Editing a minibinder against an HPt domain-containing protein

The target was an HPt domain-containing protein from Pseudomonadota.

Target sequence, possibly a single domain: MANSKHKQLDAINLSHGARVLGDEKTAKDLLAMFIQKLPIYQDEIHGHVAKQRFLELKEAIHGLKGATCYTSTPLLHAKVGEIDAFLSSNQFAIAPRETEKQQLVKLIAAMDHHIDDLQAHYEILIKS

Starting binder sequence: MELPEPLFEKLKKENSELFIFFDKITEDEDGNTVVEYHAKLLTKKDGKLKVRSRSGISRIPKDSNISVKAQIIFEVVSKFFSKQ

A model of the two together, with the target as the first chain:
Amino acid sequence: MANSKHKQLDAINLSHGARVLGDEKTAKDLLAMFIQKLPIYQDEIHGHVAKQRFLELKEAIHGLKGATCYTSTPLLHAKVGEIDAFLSSNQFAIAPRETEKQQLVKLIAAMDHHIDDLQAHYEILIKS
Amino acid sequence: MELPEPLFEKLKKENSELFIFFDKITEDEDGNTVVEYHAKLLTKKDGKLKVRSRSGISRIPKDSNISVKAQIIFEVVSKFFSKQ
């Protein structure tokens, strides 16, 4: 049996988060705090993209990647990791062309979509 | 109860480990939990170990629904992974 399990990542995975953090309460609390801070992360990232502050953008994305290591949000962690890797690629790091900048915008839009999806999943979680 | 005990949370990710130590936990006059802590982030890059340290004091309201552990982990992460 190969690793045929598709990389279908959950928006929220509290059982994995609880295993990483030692208990479910800690995992839930960190997720709740992270959800509250998401608009702040987004506003910072959007501002850096709009002003083409790519060094600051890389720092913000790296910070968000680190934060998502333990927020029980594996899909968002993977998507932010893709952006982090893209920003660290030789072509982008040295001198991004318009095609790389357009790809960055697409990646950020995908991240925003997954944040919306995460927030929708979280709303369902807390109503139960 | 007054003895500080190291409590670390190890977050395994590629090339990084995060340790958090709860150095002192007390209660203030209003019943809030006051936690003094320090943390170390160990990052392995090109075979070389880099150690970063942060410390802080956090006051958790007695009526908070957020656990002390979660609050401290969140603060530590913010200190290491946020420029602000």

All structures and binding effects described here were predicted by a model, and none was measured in an experiment.

The first mutant, F74W/V77M, changed the binder's helix, where F74 lay against target L30, M33 and K37, and V77 against target A67 and Y70. It scored above the starting design and became the parent sequence. W74 kept the old contacts and added target F34, while M77 retained only Y70, and binder F81 left target G66. The larger ring may have covered the hydrophobic patch more fully, although neither edit was tested alone.

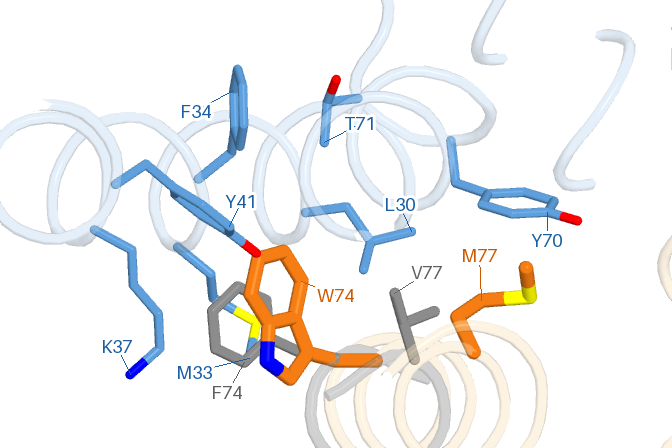
F74W/V77M near target L30, M33, F34, K37 and Y70, with old side chains in gray, new ones in orange and target residues in blue. These views use one predicted model apiece and draw its polar contacts as dashes; some don't hold up in repeat predictions, and the text doesn't count them.

L11V/K13I/N65S altered the first strand and a loop. In the parent sequence, L11 touched target Y70, K13 had no stable partner, and N65 hydrogen-bonded through its backbone to target K25. The set was computed to be favorable and was kept. V11 now met target L21, I13 met target C69, S65 preserved the bond, and binder W74 gained target Y70. Valine and isoleucine suit strands and may have seated this one better against nonpolar target residues.

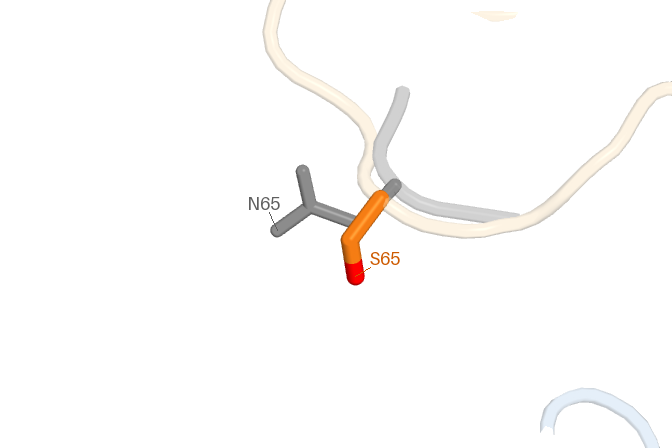
N65S in the binder, with no target residue near enough to show.

In V11L/K12E/E14A, the replaced residues had rested on target L21, grazed target V20 and rested on target C69, respectively. The mutant scored about level with the parent sequence, which was retained. L11 still met L21, E12 still grazed V20, and A14 only brushed C69. These positions appeared to tolerate modest changes in size and charge.

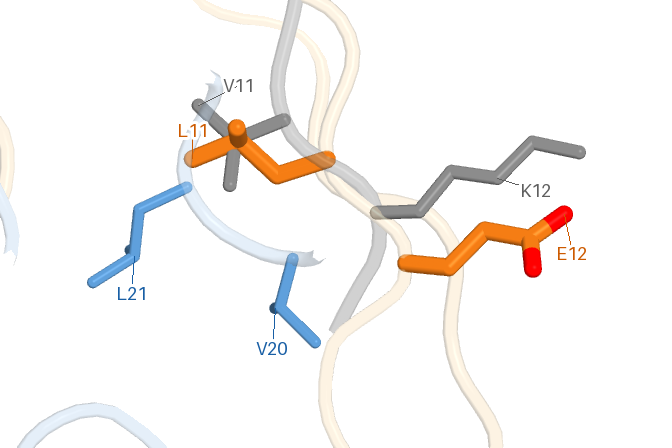
V11L/K12E beside target V20 and L21.

E14Q/M77H replaced a glutamate lying against target C69 and a methionine lying against target Y70. It scored far below the parent sequence. Q14 only skimmed target K65 and C69, while the new histidine stayed on Y70 and hydrogen-bonded to it. That bond may not have repaid the cost of taking a polar ring out of water, and the looser loop contact could also have mattered.

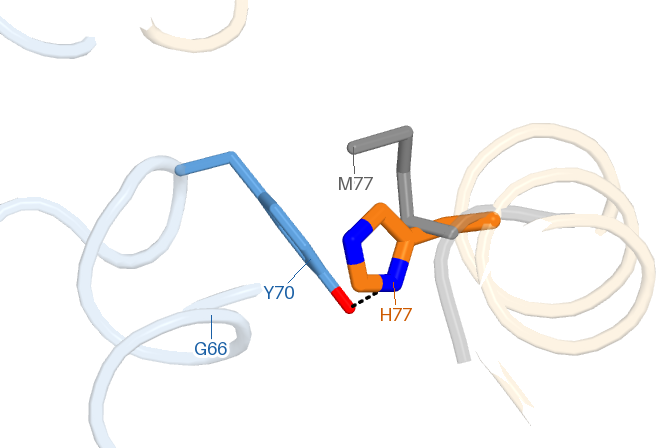
M77H beside target G66 and Y70.

K79E/F80L changed two helix residues that had no lasting contact with the target. The pair was computed to be favorable and joined the parent sequence. Neither new residue engaged the target, though binder I13 gained target Y70. The contacts did not clearly explain the result, which may have reflected an indirect effect on charge or helix placement.

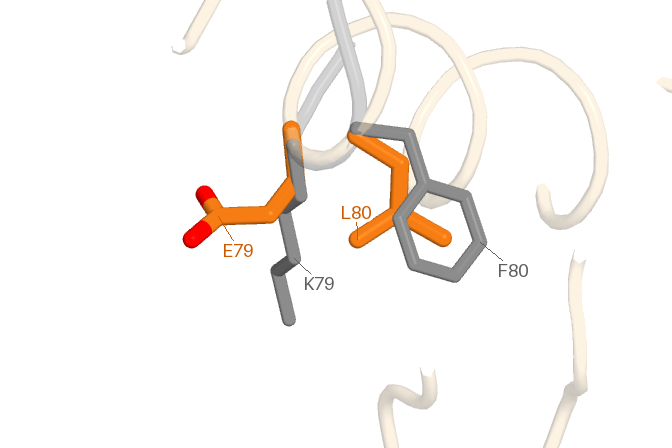
K79E/F80L in the binder, with no target residue within drawing range.

Before V11W/E14I/S78V, V11 touched target L21, E14 touched target C69 and hydrogen-bonded to target H77, and S78 grazed target Y70. This combination was computed to be strongly unfavorable. W11 added a hydrogen bond to the L21 backbone and V78 reached target A67, but I14 lost H77 and scarcely met C69. Binder W74 and F81 also lost target Y70 and G66, respectively. The added bulk may have pushed neighboring parts of the interface out of place.

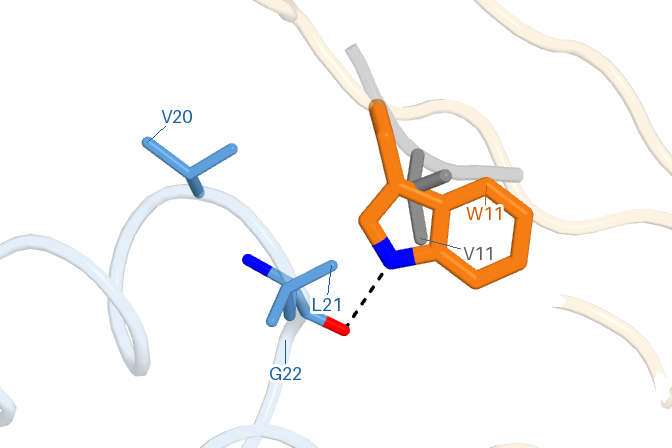
V11W near target V20, L21 and G22.

S65V/W74F edited the serine whose backbone bonded to target K25 and the tryptophan that spanned target L30, M33, F34, K37 and Y70. The result scored below the parent sequence. V65 kept the backbone bond, whereas F74 no longer reached F34 or Y70. Reduced coverage by the smaller ring was a plausible cause, though a cost from the valine could not be excluded.

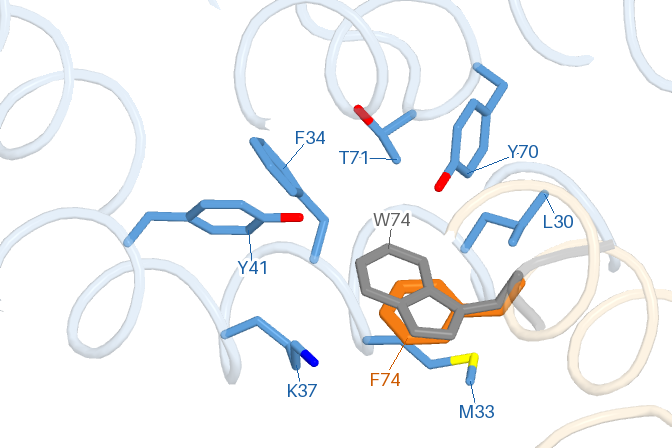
W74F among target L30, M33, F34, K37 and Y70.

Next came K12Y/I13F/S65E. K12 had brushed target V20, I13 had sat against target C69 and Y70, and S65 had made the backbone bond to target K25. The edits were computed to be unfavorable. Contacts at positions 12 and 65 held, but F13 only grazed C69, and binder E14 lost its hold on that cysteine. Although binder S78 gained a hydrogen bond to Y70, the rigid phenyl ring probably fitted this site less well than isoleucine.

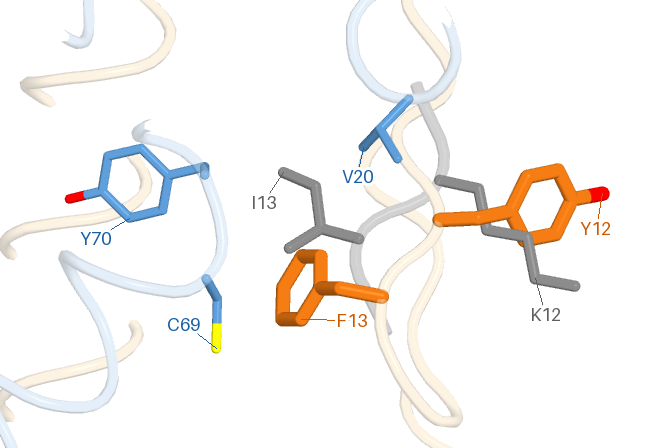
K12Y/I13F near target V20, C69 and Y70.

S65T/A70Q/S82T involved the same loop serine, an alanine nestled against target T26, D29 and L30, and a serine with no regular target partner. It scored far below the parent sequence. No reliable bound arrangement was predicted, so new contacts could not be assigned. One possibility was that glutamine did not fit where alanine had let the binder's helix approach the target closely.

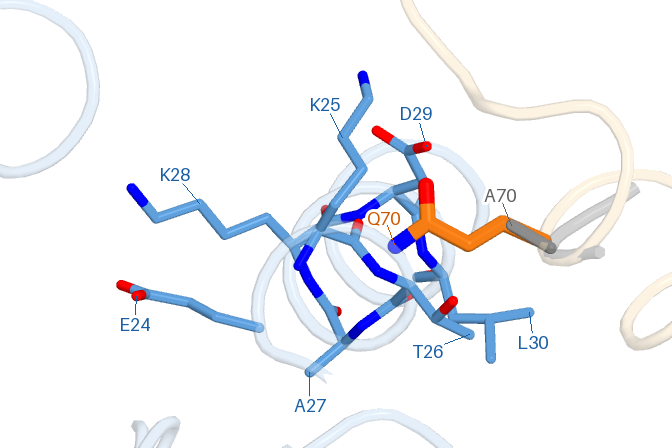
A70Q overlaid on the parent sequence's pose, near target T26, D29 and L30.

In E14M/F22Y/F81E, the old E14 had contacted target C69 and hydrogen-bonded to target H77, F22 had no consistent target contact, and F81 had lain on target G66 and C69. The mutant scored above the parent sequence and replaced it. M14 rested against both C69 and H77, Y22 stayed uninvolved, and E81 just skimmed target H62 and G66. Binder K12 also gained a backbone-to-backbone hydrogen bond with target V20. Methionine's flexible nonpolar chain may have helped the adjoining strand settle, but its share of the gain was not isolated.

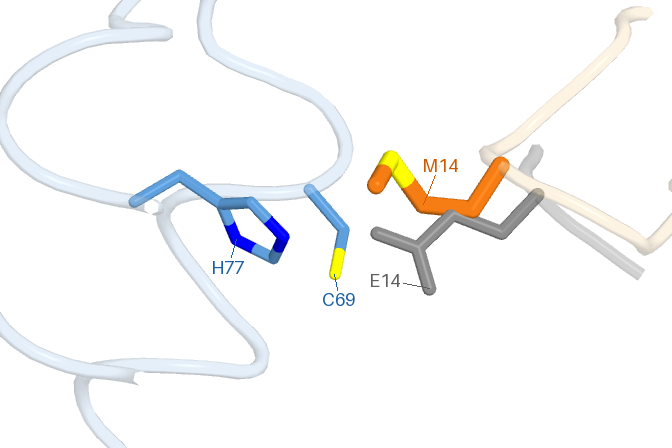
E14M beside target C69 and H77.

V11M/I66Q/E81R changed the valine on target L21, the isoleucine on target D29 and M33, and the glutamate grazing target H62 and G66. It was computed to be unfavorable. M11 and Q66 kept the same partners and R81 brushed H62, but binder K12 lost its backbone bond to target V20. The strand may have shifted, and polar glutamine may have been a poorer neighbor for M33.

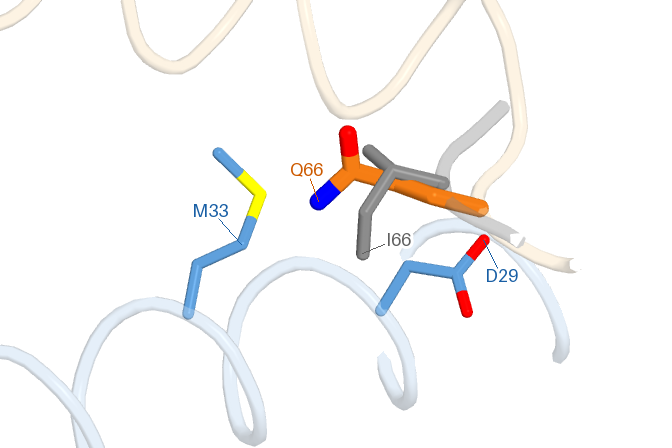
I66Q beside target D29 and M33.

I13F/W74K replaced the isoleucine on target C69 and Y70 and the tryptophan covering target L30, M33, F34, K37 and Y70. This pair scored far below the parent sequence, and the binder could not be placed with confidence. Lysine would have put a positive charge on a largely hydrophobic patch beside K37, a likely mismatch. I13F had also appeared in an earlier unfavorable mutant and may have added to the loss.

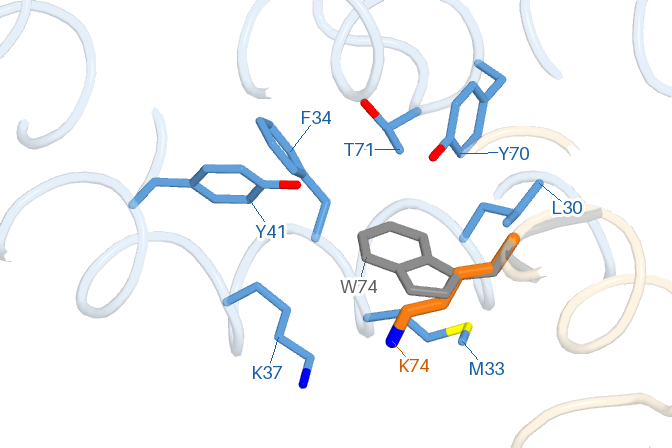
W74K overlaid on the parent sequence's pose, among target L30, M33, F34, K37 and Y70.

With M14G/K50I/R54V, the methionine against target C69 and H77 was changed along with two strand residues that lacked stable target contacts. The outcome was computed to be roughly neutral, and the parent sequence stayed. G14 barely reached C69, while I50 and V54 found no partners. The methionine side chain therefore seemed dispensable, unless the other edits offset its removal.

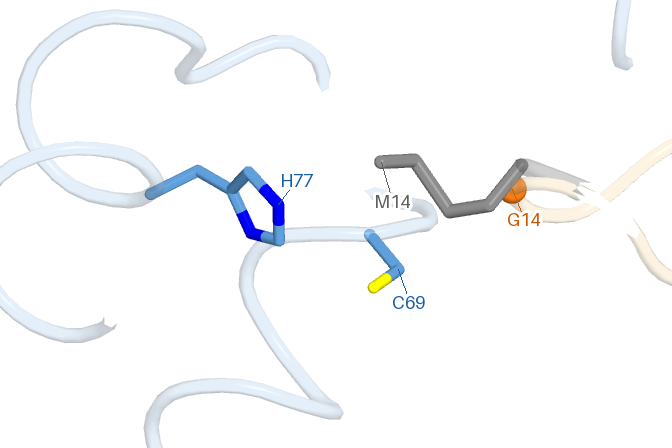
M14G beside target C69 and H77.

Before I13L/A70P/E81W, I13 lay on target C69 and Y70, A70 lay on target T26, D29 and L30, and E81 grazed target H62 and G66. The mutant was computed to be highly unfavorable. L13 kept only Y70, P70 kept alanine's partners, and W81 met H62, G66 and C69 while hydrogen-bonding to the H62 backbone. Elsewhere, binder K12 lost its bond to target V20, and binder M14 and S67 came away from target H77 and K25. Proline, which lacks a backbone amide hydrogen, may have distorted the helix enough to outweigh the new contacts.

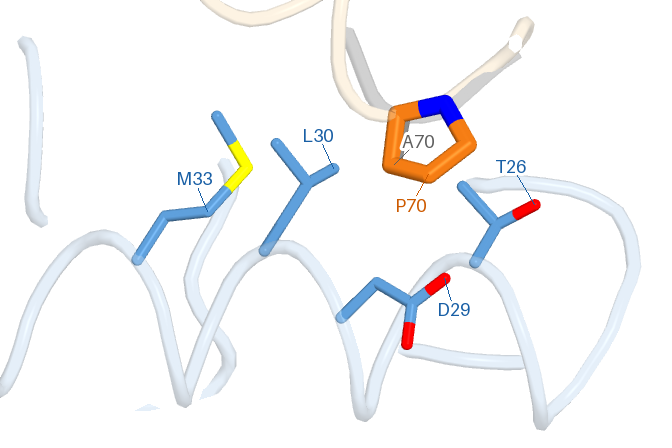
A70P near target T26, D29, L30 and M33.

V11S/K12I/K69R edited the valine on target L21, the lysine backbone-bonded to target V20, and a helix lysine. That K69 had bonded to the L21 backbone, formed a salt bridge with target D23 and touched target T26. The mutant scored below the parent sequence. The existing bonds survived, and new hydrogen bonds linked binder S11, R69 and S78 to the target's L21 backbone, T26 and Y70, respectively. The contacts did not explain the decline, though new hydrogen bonds often merely replace bonds to water.

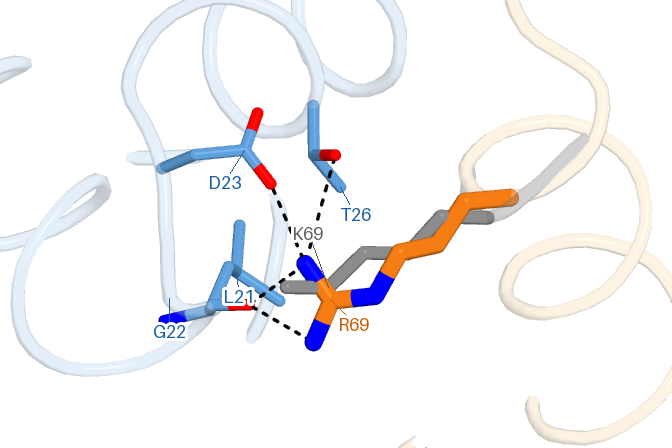
K69R near target L21, G22, D23 and T26.

In I66K/Q71M/W74F, the isoleucine had contacted target D29 and M33, the glutamine had grazed M33, and the tryptophan had covered target L30, M33, F34, K37 and Y70. These edits were computed to be unfavorable. K66 kept its partners and M71 settled onto M33, while F74 retained F34 this time but again missed Y70. Binder K12 lost its bond to target V20, and binder A70 left target L30. The result again fitted a preference for tryptophan, without separating it from the other edits.

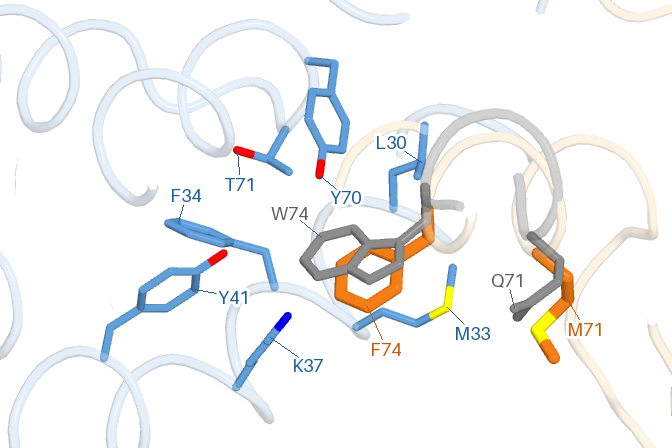
Q71M/W74F among target L30, M33, F34, K37 and Y70.

I13L/M77P changed two residues that both touched target Y70, with I13 also on target C69. It scored far below the parent sequence. L13 only skimmed target V20, C69 and Y70. P77 stayed on Y70 and binder I73 joined it, but binder M14 and S67 lost target C69 and K25, respectively. Proline probably disrupted the helix, and leucine may have fitted the strand site less well.

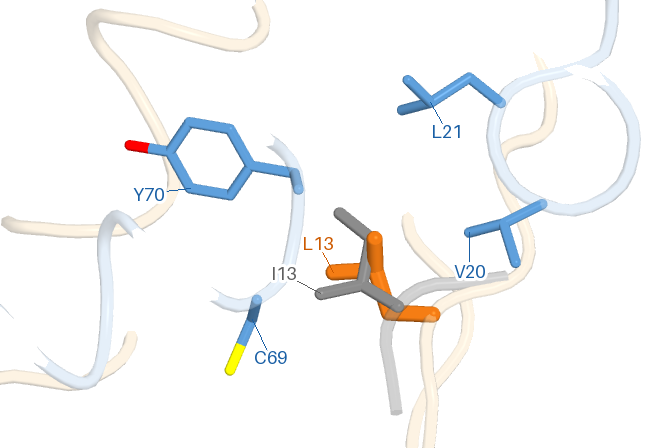
I13L near target V20, L21, C69 and Y70.

The best design overall was the parent sequence established by E14M/F22Y/F81E, carrying L11V/K13I/E14M/F22Y/N65S/F74W/V77M/K79E/F80L/F81E in all. It scored far above the starting design, and its interface was predicted with confidence.

Final binder sequence: MELPEPLFEKVKIMNSELFIFYDKITEDEDGNTVVEYHAKLLTKKDGKLKVRSRSGISRIPKDSSISVKAQIIWEVMSELESKQ

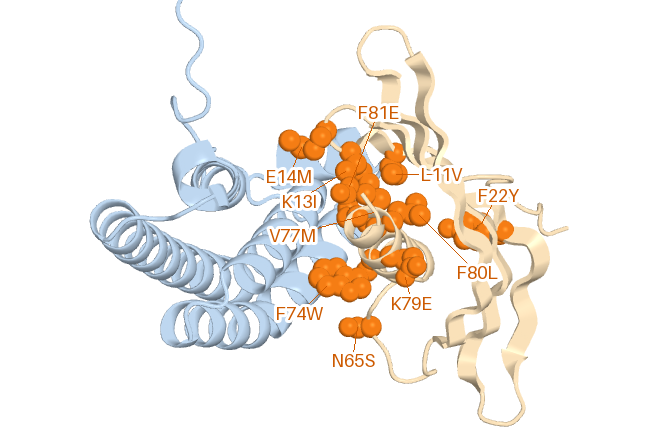
The final complex, with the target in pale blue, the binder in pale orange and side chains changed from the start as orange spheres.

For this target, the predictions favored a binder helix with a hydrophobic face: tryptophan at 74 over target L30, M33, F34, K37 and Y70, isoleucine at 73 on L30, methionine at 77 on Y70, and a small alanine at 70 against target T26, D29 and L30. On the binder's strand they favored beta-branched nonpolar residues, with V11 on target L21 and I13 on target C69 and Y70. Binder I66 supplied a nonpolar neighbor for target M33, while position 14 seemed more permissive.

The favored design also had polar anchors. Binder K69 paired with target D23, binder S67 bonded to target D29, and the backbones of binder K12 and S65 bonded to target V20 and K25. With the caution that every mutant combined edits, the predictions argued against proline in the binder's helix, glutamine at 70, phenylalanine or lysine at 74, histidine at 77, aromatic residues at 11 or 13, and leucine at 13. Extra hydrogen bonds alone were a poor guide to better predicted binding.